The target is a Knr4/Smi1-like domain-containing protein from Pseudomonadota.

Target sequence: MTRTPTIGTTVAEIEAAEASLGRALPHSFATWLLLNNGRSLGGLSVFPVFDARNPRKTWNSIVRHYSEGWRAWRDNFDHTDADFSNLLPFAEFGTGDYYCFDYDRTGASCEPAVVLWSHETGETTPVSDSFTAFLSMQDGMEGSGK

Starting minibinder sequence: SGEERAAIEAVLDASPGLKELTEIEEMELADQALRLLERRTGMNIAQASARFINEFFDEFFEVLEEYKRR

This is the structural model for those sequences.
């Protein structure tokens, strides 16, 4: 199975994305991006940070998803009291639901937990304690070992 | 699709200097083609999946290479 090669990224590109988002990425996710930026996990699209060394593969970045795509889904809830400011979407399967870091939930990892946000209800469902735990779940679901 | 290709061709037909573009400028044209597709079809590009957007960009670059060979 041929994938587009990953390029990884640099601390500078990660810091630029964090500046645009107005918050730090979870440490485990940022560390993962150094070598894995641009990588999909099976059918899951994990959003890259923009990296000018490969604009074609990083154009549709976590920053663009946050400011455009997910904002468009959130707007469906503008007539409600729902507040999604604690969430940062980082991955999707294309259903309209997003895996998000929840900055209001810190487990034993001391990093934001991973939740699944529903475009239908605006509610979240707990998924894992951290991005690291999330990756372990994805490896098990794909049937591949570490 | 035919509508996707038509939107791409419309943007490229209107764009001079295709061989001199930087990759960033090429991506800006690709975005233009997406917005044109949205206007013509009513598709909500902001809510389109990452997979759809990436496949559209792949087609954009295939067509761009055809134009550069002219």
């Amino acid at each position: 199975m041929t994938r587009t090669p990953t390029i990884g990224t640099t601390v500078a590109e990660i810091e630029a994305a964090e500046a645009s988002l107005g918050r730090a990425l979870p440490h485990s996710f940022a560390t993962w991006l150094l070598l894995n930026n641009g990588r999909s996990l099976g059918g899951l699209s994990v959003f890259p940070v923009f990296d000018a060394r490969n604009p074609r593969k990083t154009w549709n970045s976590i920053v663009r998803h946050y400011s455009e795509g997910w904002r468009a889904w959130r707007d469906n809830f503008d007539h409600t009291d729902a507040d999604f400011s604690n969430l940062l979407p980082f991955a999707e399967f294309g259903t309209g639901d997003y895996y998000c870091f929840d900055y209001d939930r810190t487990g034993a990892s001391c990093e934001p937990a991973v939740v699944l946000w529903s475009h239908e209800t605006g509610e979240t469902t707990p998924v894992s304690d951290s991005f690291t735990a999330f990756l372990s779940m994805q490896d098990g679901m794909e049937g591949s070992g570490k | 699709s035919g509508e996707e290709r038509a939107a791409i061709e419309a943007v490229l037909d209107a764009s001079p200097g295709l061989k001199e573009l930087t990759e960033i400028e090429e991506m800006e044209l690709a975005d233009q083609a997406l917005r044109l597709l949205e206007r013509r079809t009513g598709m909500n590009i902001a809510q389109a999946s990452a997979r759809f957007i990436n496949e559209f960009f792949d087609e954009f670059f295939e067509v761009l290479e055809e134009y550069k060979r002219r």

All structures and outcomes described here are computational predictions, scored at the binding interface rather than measured.

## Tryptophan at 23

What does E23W do in the binder's second helix?

Prediction: A large loss. Glu23 rests against the target's Pro55, but with Trp23 the complex cannot be placed reliably. The bulky ring may fit poorly, or the negative charge may be missed. The starting design remains the parent sequence.

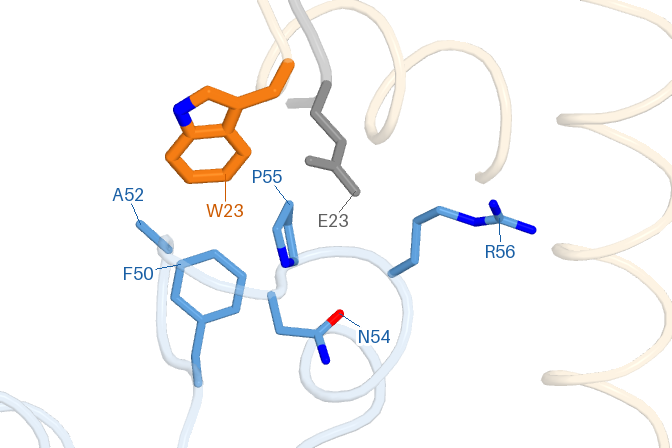
E23W near the target's Pro55 and Arg56, with the old side chain gray, the new one orange and target residues blue. In every panel, a dashed line is a polar contact in that particular model; some don't hold up in repeat predictions, and the text doesn't count them.

## Isoleucine at 28

How does E28I, in the same helix, fare?

Prediction: The score is essentially unchanged. Glu28 lies against the target's Trp59, whereas Ile28 only grazes it, and the binder's Asp31 also stops packing there. These contacts appear to matter little, and Glu28 stays.

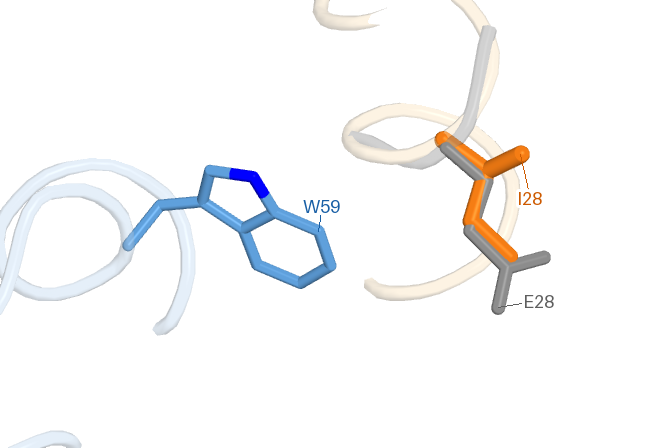
E28I beside the target's Trp59.

## Arginine at 49

What follows from S49R in the loop before the binder's third helix?

Prediction: The design is inferior by the score. Arg49 keeps serine's contact with the target's Gly94 and adds a hydrogen bond to its backbone. However, the binder's Asp31 loses its salt bridge to the target's Arg64, which may outweigh the new bond. Ser49 stays.

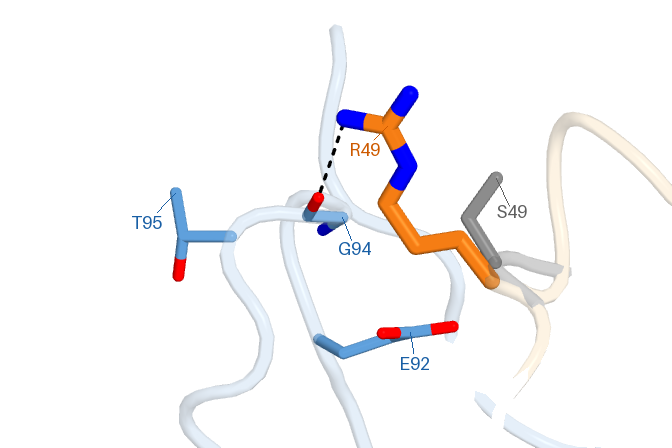
S49R with the target's Glu92, Gly94 and Thr95.

## Lysine at 47

How does Q47K, in the same loop, compare?

Prediction: A gain. Gln47 hydrogen-bonds to the backbone of the target's Ala72 and packs against Trp73. Lys47 gives up that bond but lies against both residues, suggesting that its long carbon chain suits this surface. The design becomes the parent sequence.

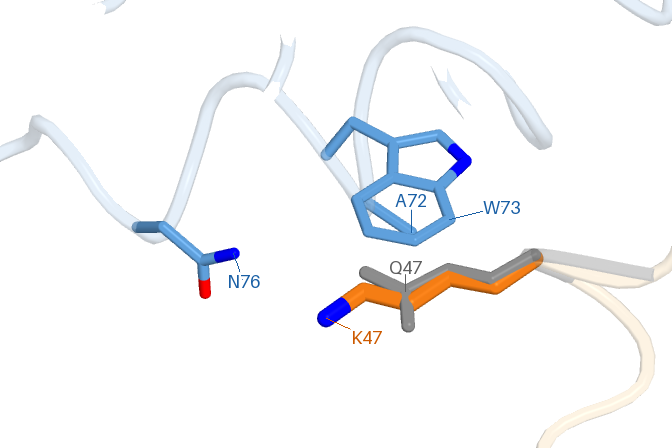
Q47K with the target's Ala72, Trp73 and Asn76.

## Serine at 50

What comes of A50S in the binder's third helix?

Prediction: Neither gain nor loss. Ala50 touches the target's Glu92 and hydrogen-bonds to it through the backbone. Ser50 keeps that bond and adds side-chain bonds to the target's His65 and Glu92, which perhaps only repay the cost of taking a hydroxyl out of water. Ala50 is retained.

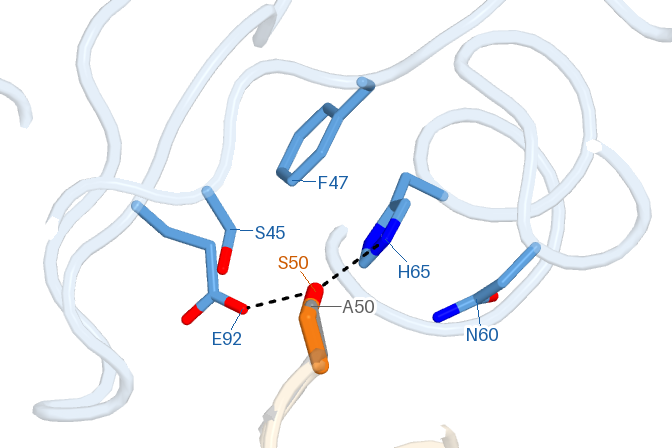
A50S with the target's His65, Glu92 and nearby residues.

## Histidine at 46

What is the effect of the loop replacement A46H?

Prediction: It is far inferior by the score. Ala46 sits lightly by the target's Glu68, Gly69 and Ala72, while His46 packs against Glu68. A ring may be too large so close to this target helix, although the contacts do not establish the cause. Ala46 stays.

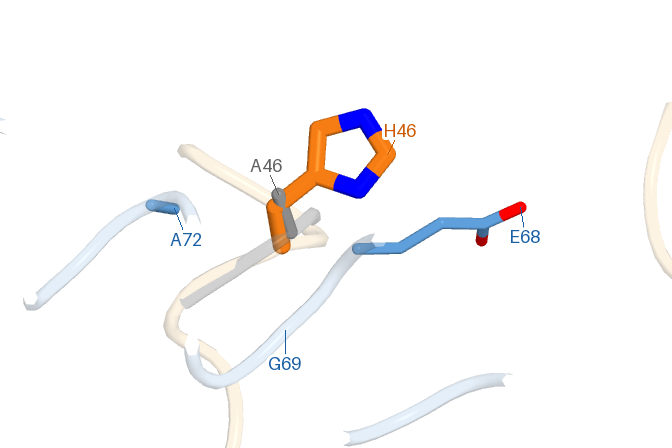
A46H facing the target's Glu68, Gly69 and Ala72.

## Tyrosine at 57

What happens with F57Y in the third helix?

Prediction: This design is superior by the score. Both rings pack against the target's Trp59, so the contacts leave the gain unexplained. Tyrosine's hydroxyl may simply suit the polar surroundings. Tyr57 joins Lys47 in the parent sequence.

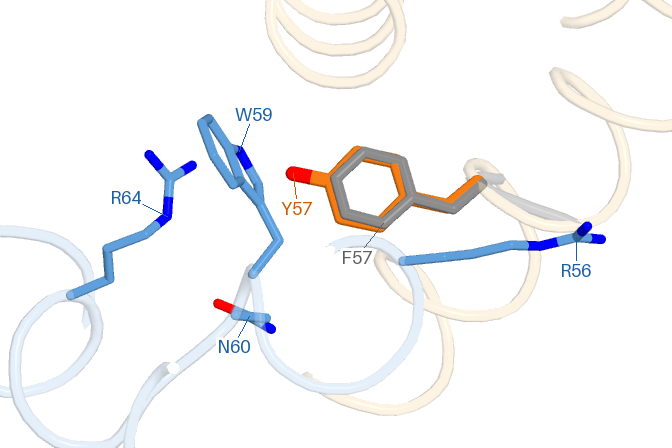
F57Y with the target's Arg56, Trp59, Asn60 and Arg64.

## Leucine at 61

How does F61L, one helical turn along, perform?

Prediction: The replacement brings a gain. Leu61 packs against the target's Arg56, as Phe61 does. Elsewhere, the binder's Glu23 now touches Arg56 and its Tyr57 hydrogen-bonds to the target's Arg64, though its Lys68 comes near the like-charged Arg56. The smaller side chain may let the helices settle better. Leu61 is carried forward.

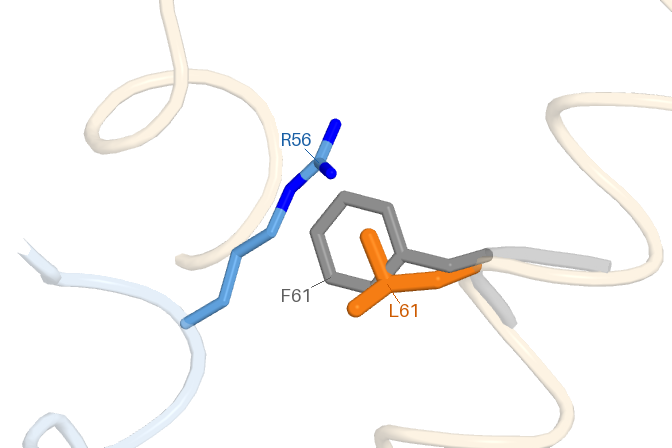
F61L beside the target's Arg56.

## Tryptophan at 23 in a new setting

What does E23W do in the parent sequence carrying Q47K/F57Y/F61L?

Prediction: A loss. Glu23 contacts the target's Pro55 and Arg56, whereas Trp23 contacts Pro55 and Met1. The binder's Lys68 is no longer close to Arg56, but its Glu26 also loses a salt bridge to that arginine. A weaker hold on Arg56 is a plausible cause, and Glu23 stays.

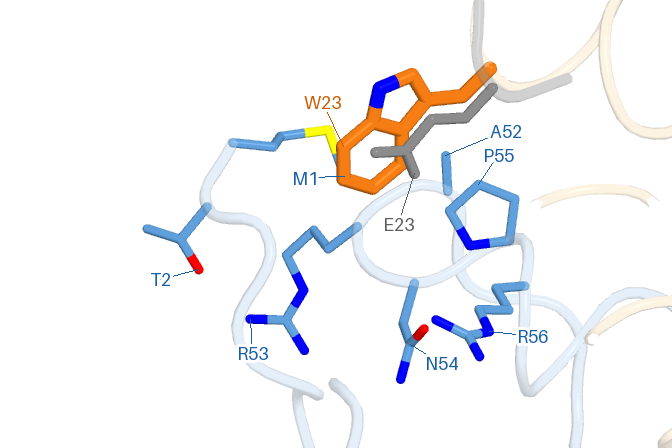
E23W with the target's Met1, Pro55, Arg56 and their neighbors.

## Tyrosine at 51

Where does R51Y, in the third helix, lead?

Prediction: To a large loss. Arg51 only brushes the target's Ser45 and Glu92, and Tyr51 finds no lasting partner. The binder shifts, making some new contacts, but its Glu23 leaves the target's Arg56 and its Ile24 leaves Phe50 and Trp59. Arginine's charge near Glu92 may help orient the binder. Arg51 is kept.

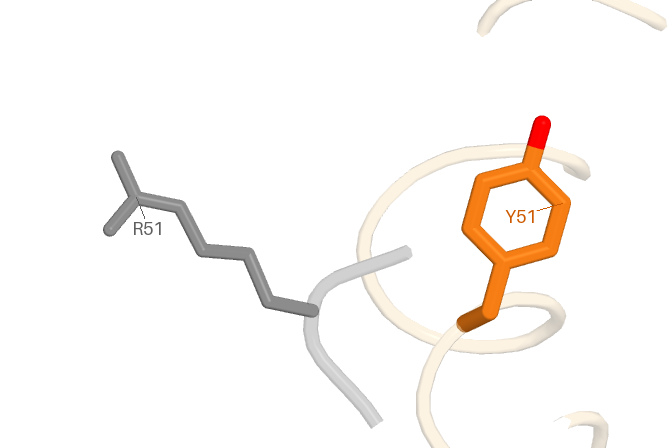
R51Y, with the old binder laid onto the new pose and no target residue near enough to draw.

## Tryptophan at 26

How does the design respond to E26W in the second helix?

Prediction: It is far inferior by the score. Glu26 forms a salt bridge with the target's Arg56, which neutral tryptophan cannot do, and no dependable binding arrangement emerges. The lost charge, the added bulk or both could be responsible. Glu26 stays.

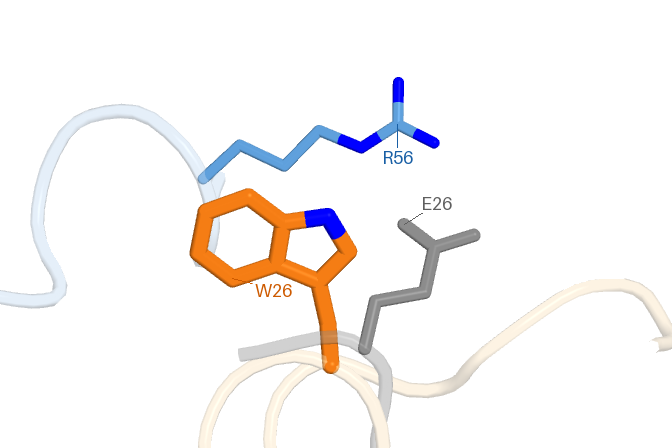
E26W near the target's Arg56, with the variant laid onto the earlier design's pose.

## Leucine at 24

What does I24L change in the same helix?

Prediction: The result is a loss. Ile24 touches the target's Phe50, Pro55 and Trp59, but Leu24 reaches only Trp59. The binder's Asp31 gains packing on Trp59, while its Tyr57 loses the bond to the target's Arg64. Since the two side chains are isomers, branching probably decides the fit. Ile24 remains.

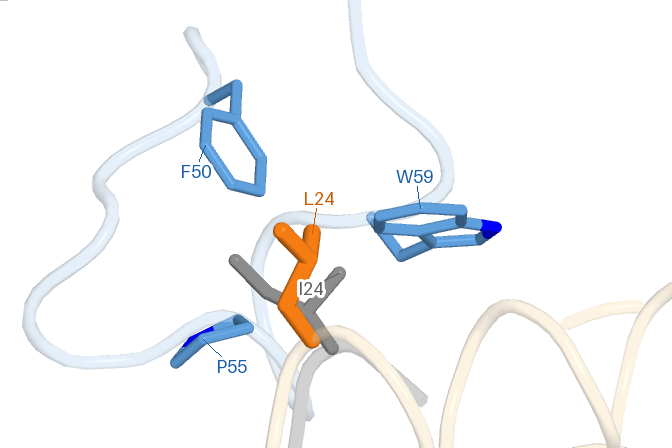
I24L with the target's Phe50, Pro55 and Trp59.

## Glutamate at 47

What about reversing the loop's charge with K47E?

Prediction: By the score, it is inferior. Lys47 now lies against the target's Ala72 and Trp73 and hydrogen-bonds to Asn76. Glu47 keeps the last two contacts but loses Ala72, while the binder's Asp31 gains packing on the target's Trp59. Like glutamine, glutamate is shorter than lysine and lacks its positive charge, and either difference could matter. Lys47 stays.

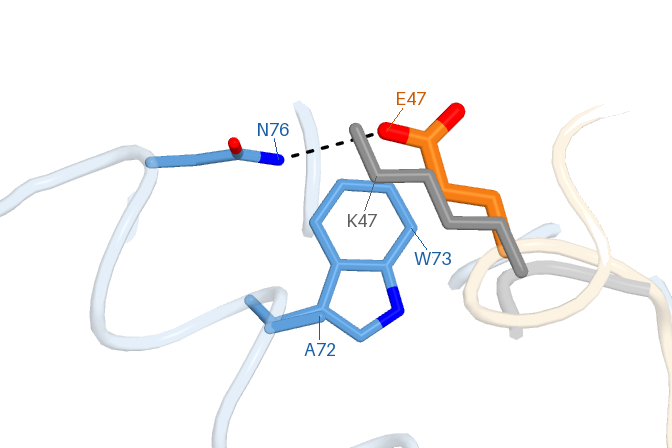
K47E with the target's Ala72, Trp73 and Asn76.

## Phenylalanine at 57

What does Y57F do with Leu61 in place?

Prediction: A large loss. Phe57 still packs against the target's Trp59 but cannot hydrogen-bond to Arg64. The binder shifts, and its Glu23 leaves the target's Arg56 while its Ile24 leaves Phe50 and Trp59. New salt bridges, from the binder's Arg35 and Asp58 to the target's Glu68 and Arg56 respectively, do not compensate, and Arg35 nears the like-charged Arg64. The hydroxyl seems to anchor the pose, and Tyr57 is kept.

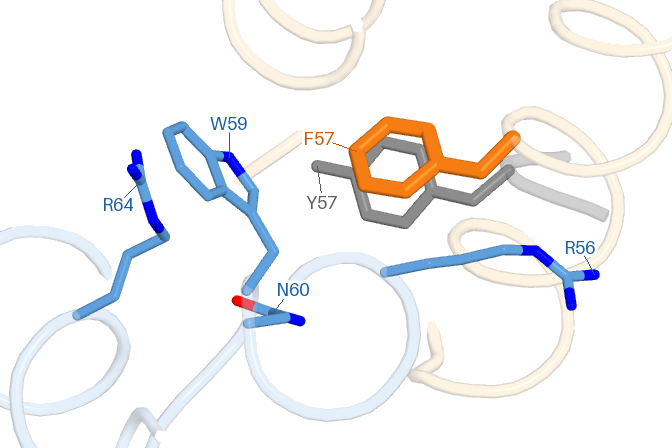
Y57F with the target's Arg56, Trp59, Asn60 and Arg64.

## Glutamine at 28

How does E28Q in the second helix compare?

Prediction: It is about level by the score. Gln28 rests on the target's Trp59 just as Glu28 does. Together with the isoleucine result, this suggests that the charge is dispensable here. The parent sequence is unchanged.

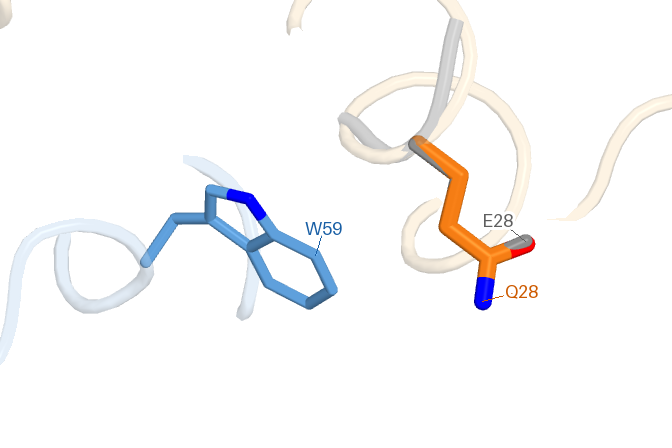
E28Q beside the target's Trp59.

## Leucine at 23

What results from E23L in that helix?

Prediction: The loss is large. Glu23 lies against the target's Pro55 and Arg56, and with Leu23 the binder finds no convincing placement. Leucine is much smaller than tryptophan, so the common problem may be exchanging an acid for a hydrophobic group near Arg56. Glu23 stays.

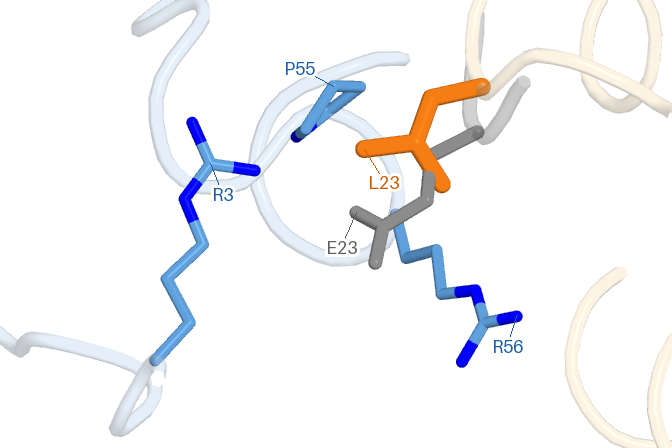
E23L near the target's Arg3, Pro55 and Arg56, with the variant laid onto the earlier design's pose.

## The resulting design and the target's preferences

The best design carries Q47K/F57Y/F61L. It is far superior to the start by the score, and its interface is predicted with confidence.

Final sequence: SGEERAAIEAVLDASPGLKELTEIEEMELADQALRLLERRTGMNIAKASARFINEFYDEFLEVLEEYKRR

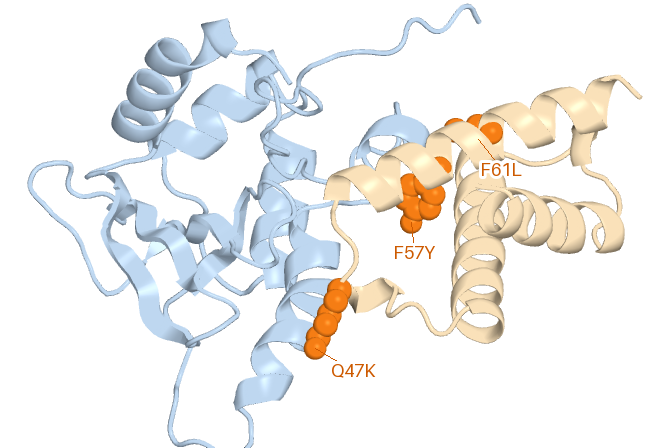
The final complex, with the target pale blue, the binder pale orange and the side chains that differ from the start as orange spheres.

The predictions favor well-fitted nonpolar contacts around the target's Phe50, Pro55 and Trp59, supplied by the binder's Ile24, Met27 and Tyr57. They also favor acids near the flanking arginines: the binder's Glu23 and Glu26 by the target's Arg56, and Asp31 by Arg64. On the binder, position 57 does best with a ring whose hydroxyl can reach that Arg64, and position 61 with leucine rather than phenylalanine. Met27 and Asp31 are never replaced, so their value is inferred from contacts.

Around the binder's loop, the predictions favor Lys47 against the target's Ala72, Trp73 and Asn76, small residues at 46, 49 and 50, and Arg51 near the target's Glu92. Position 28 is tolerant. They disfavor hydrophobic replacements at 23 and 26, leucine at 24, an acid at 47, arginine at 49, and rings at 46 or 51. An extra hydrogen bond alone does not ensure a predicted gain, especially when established contacts are lost elsewhere.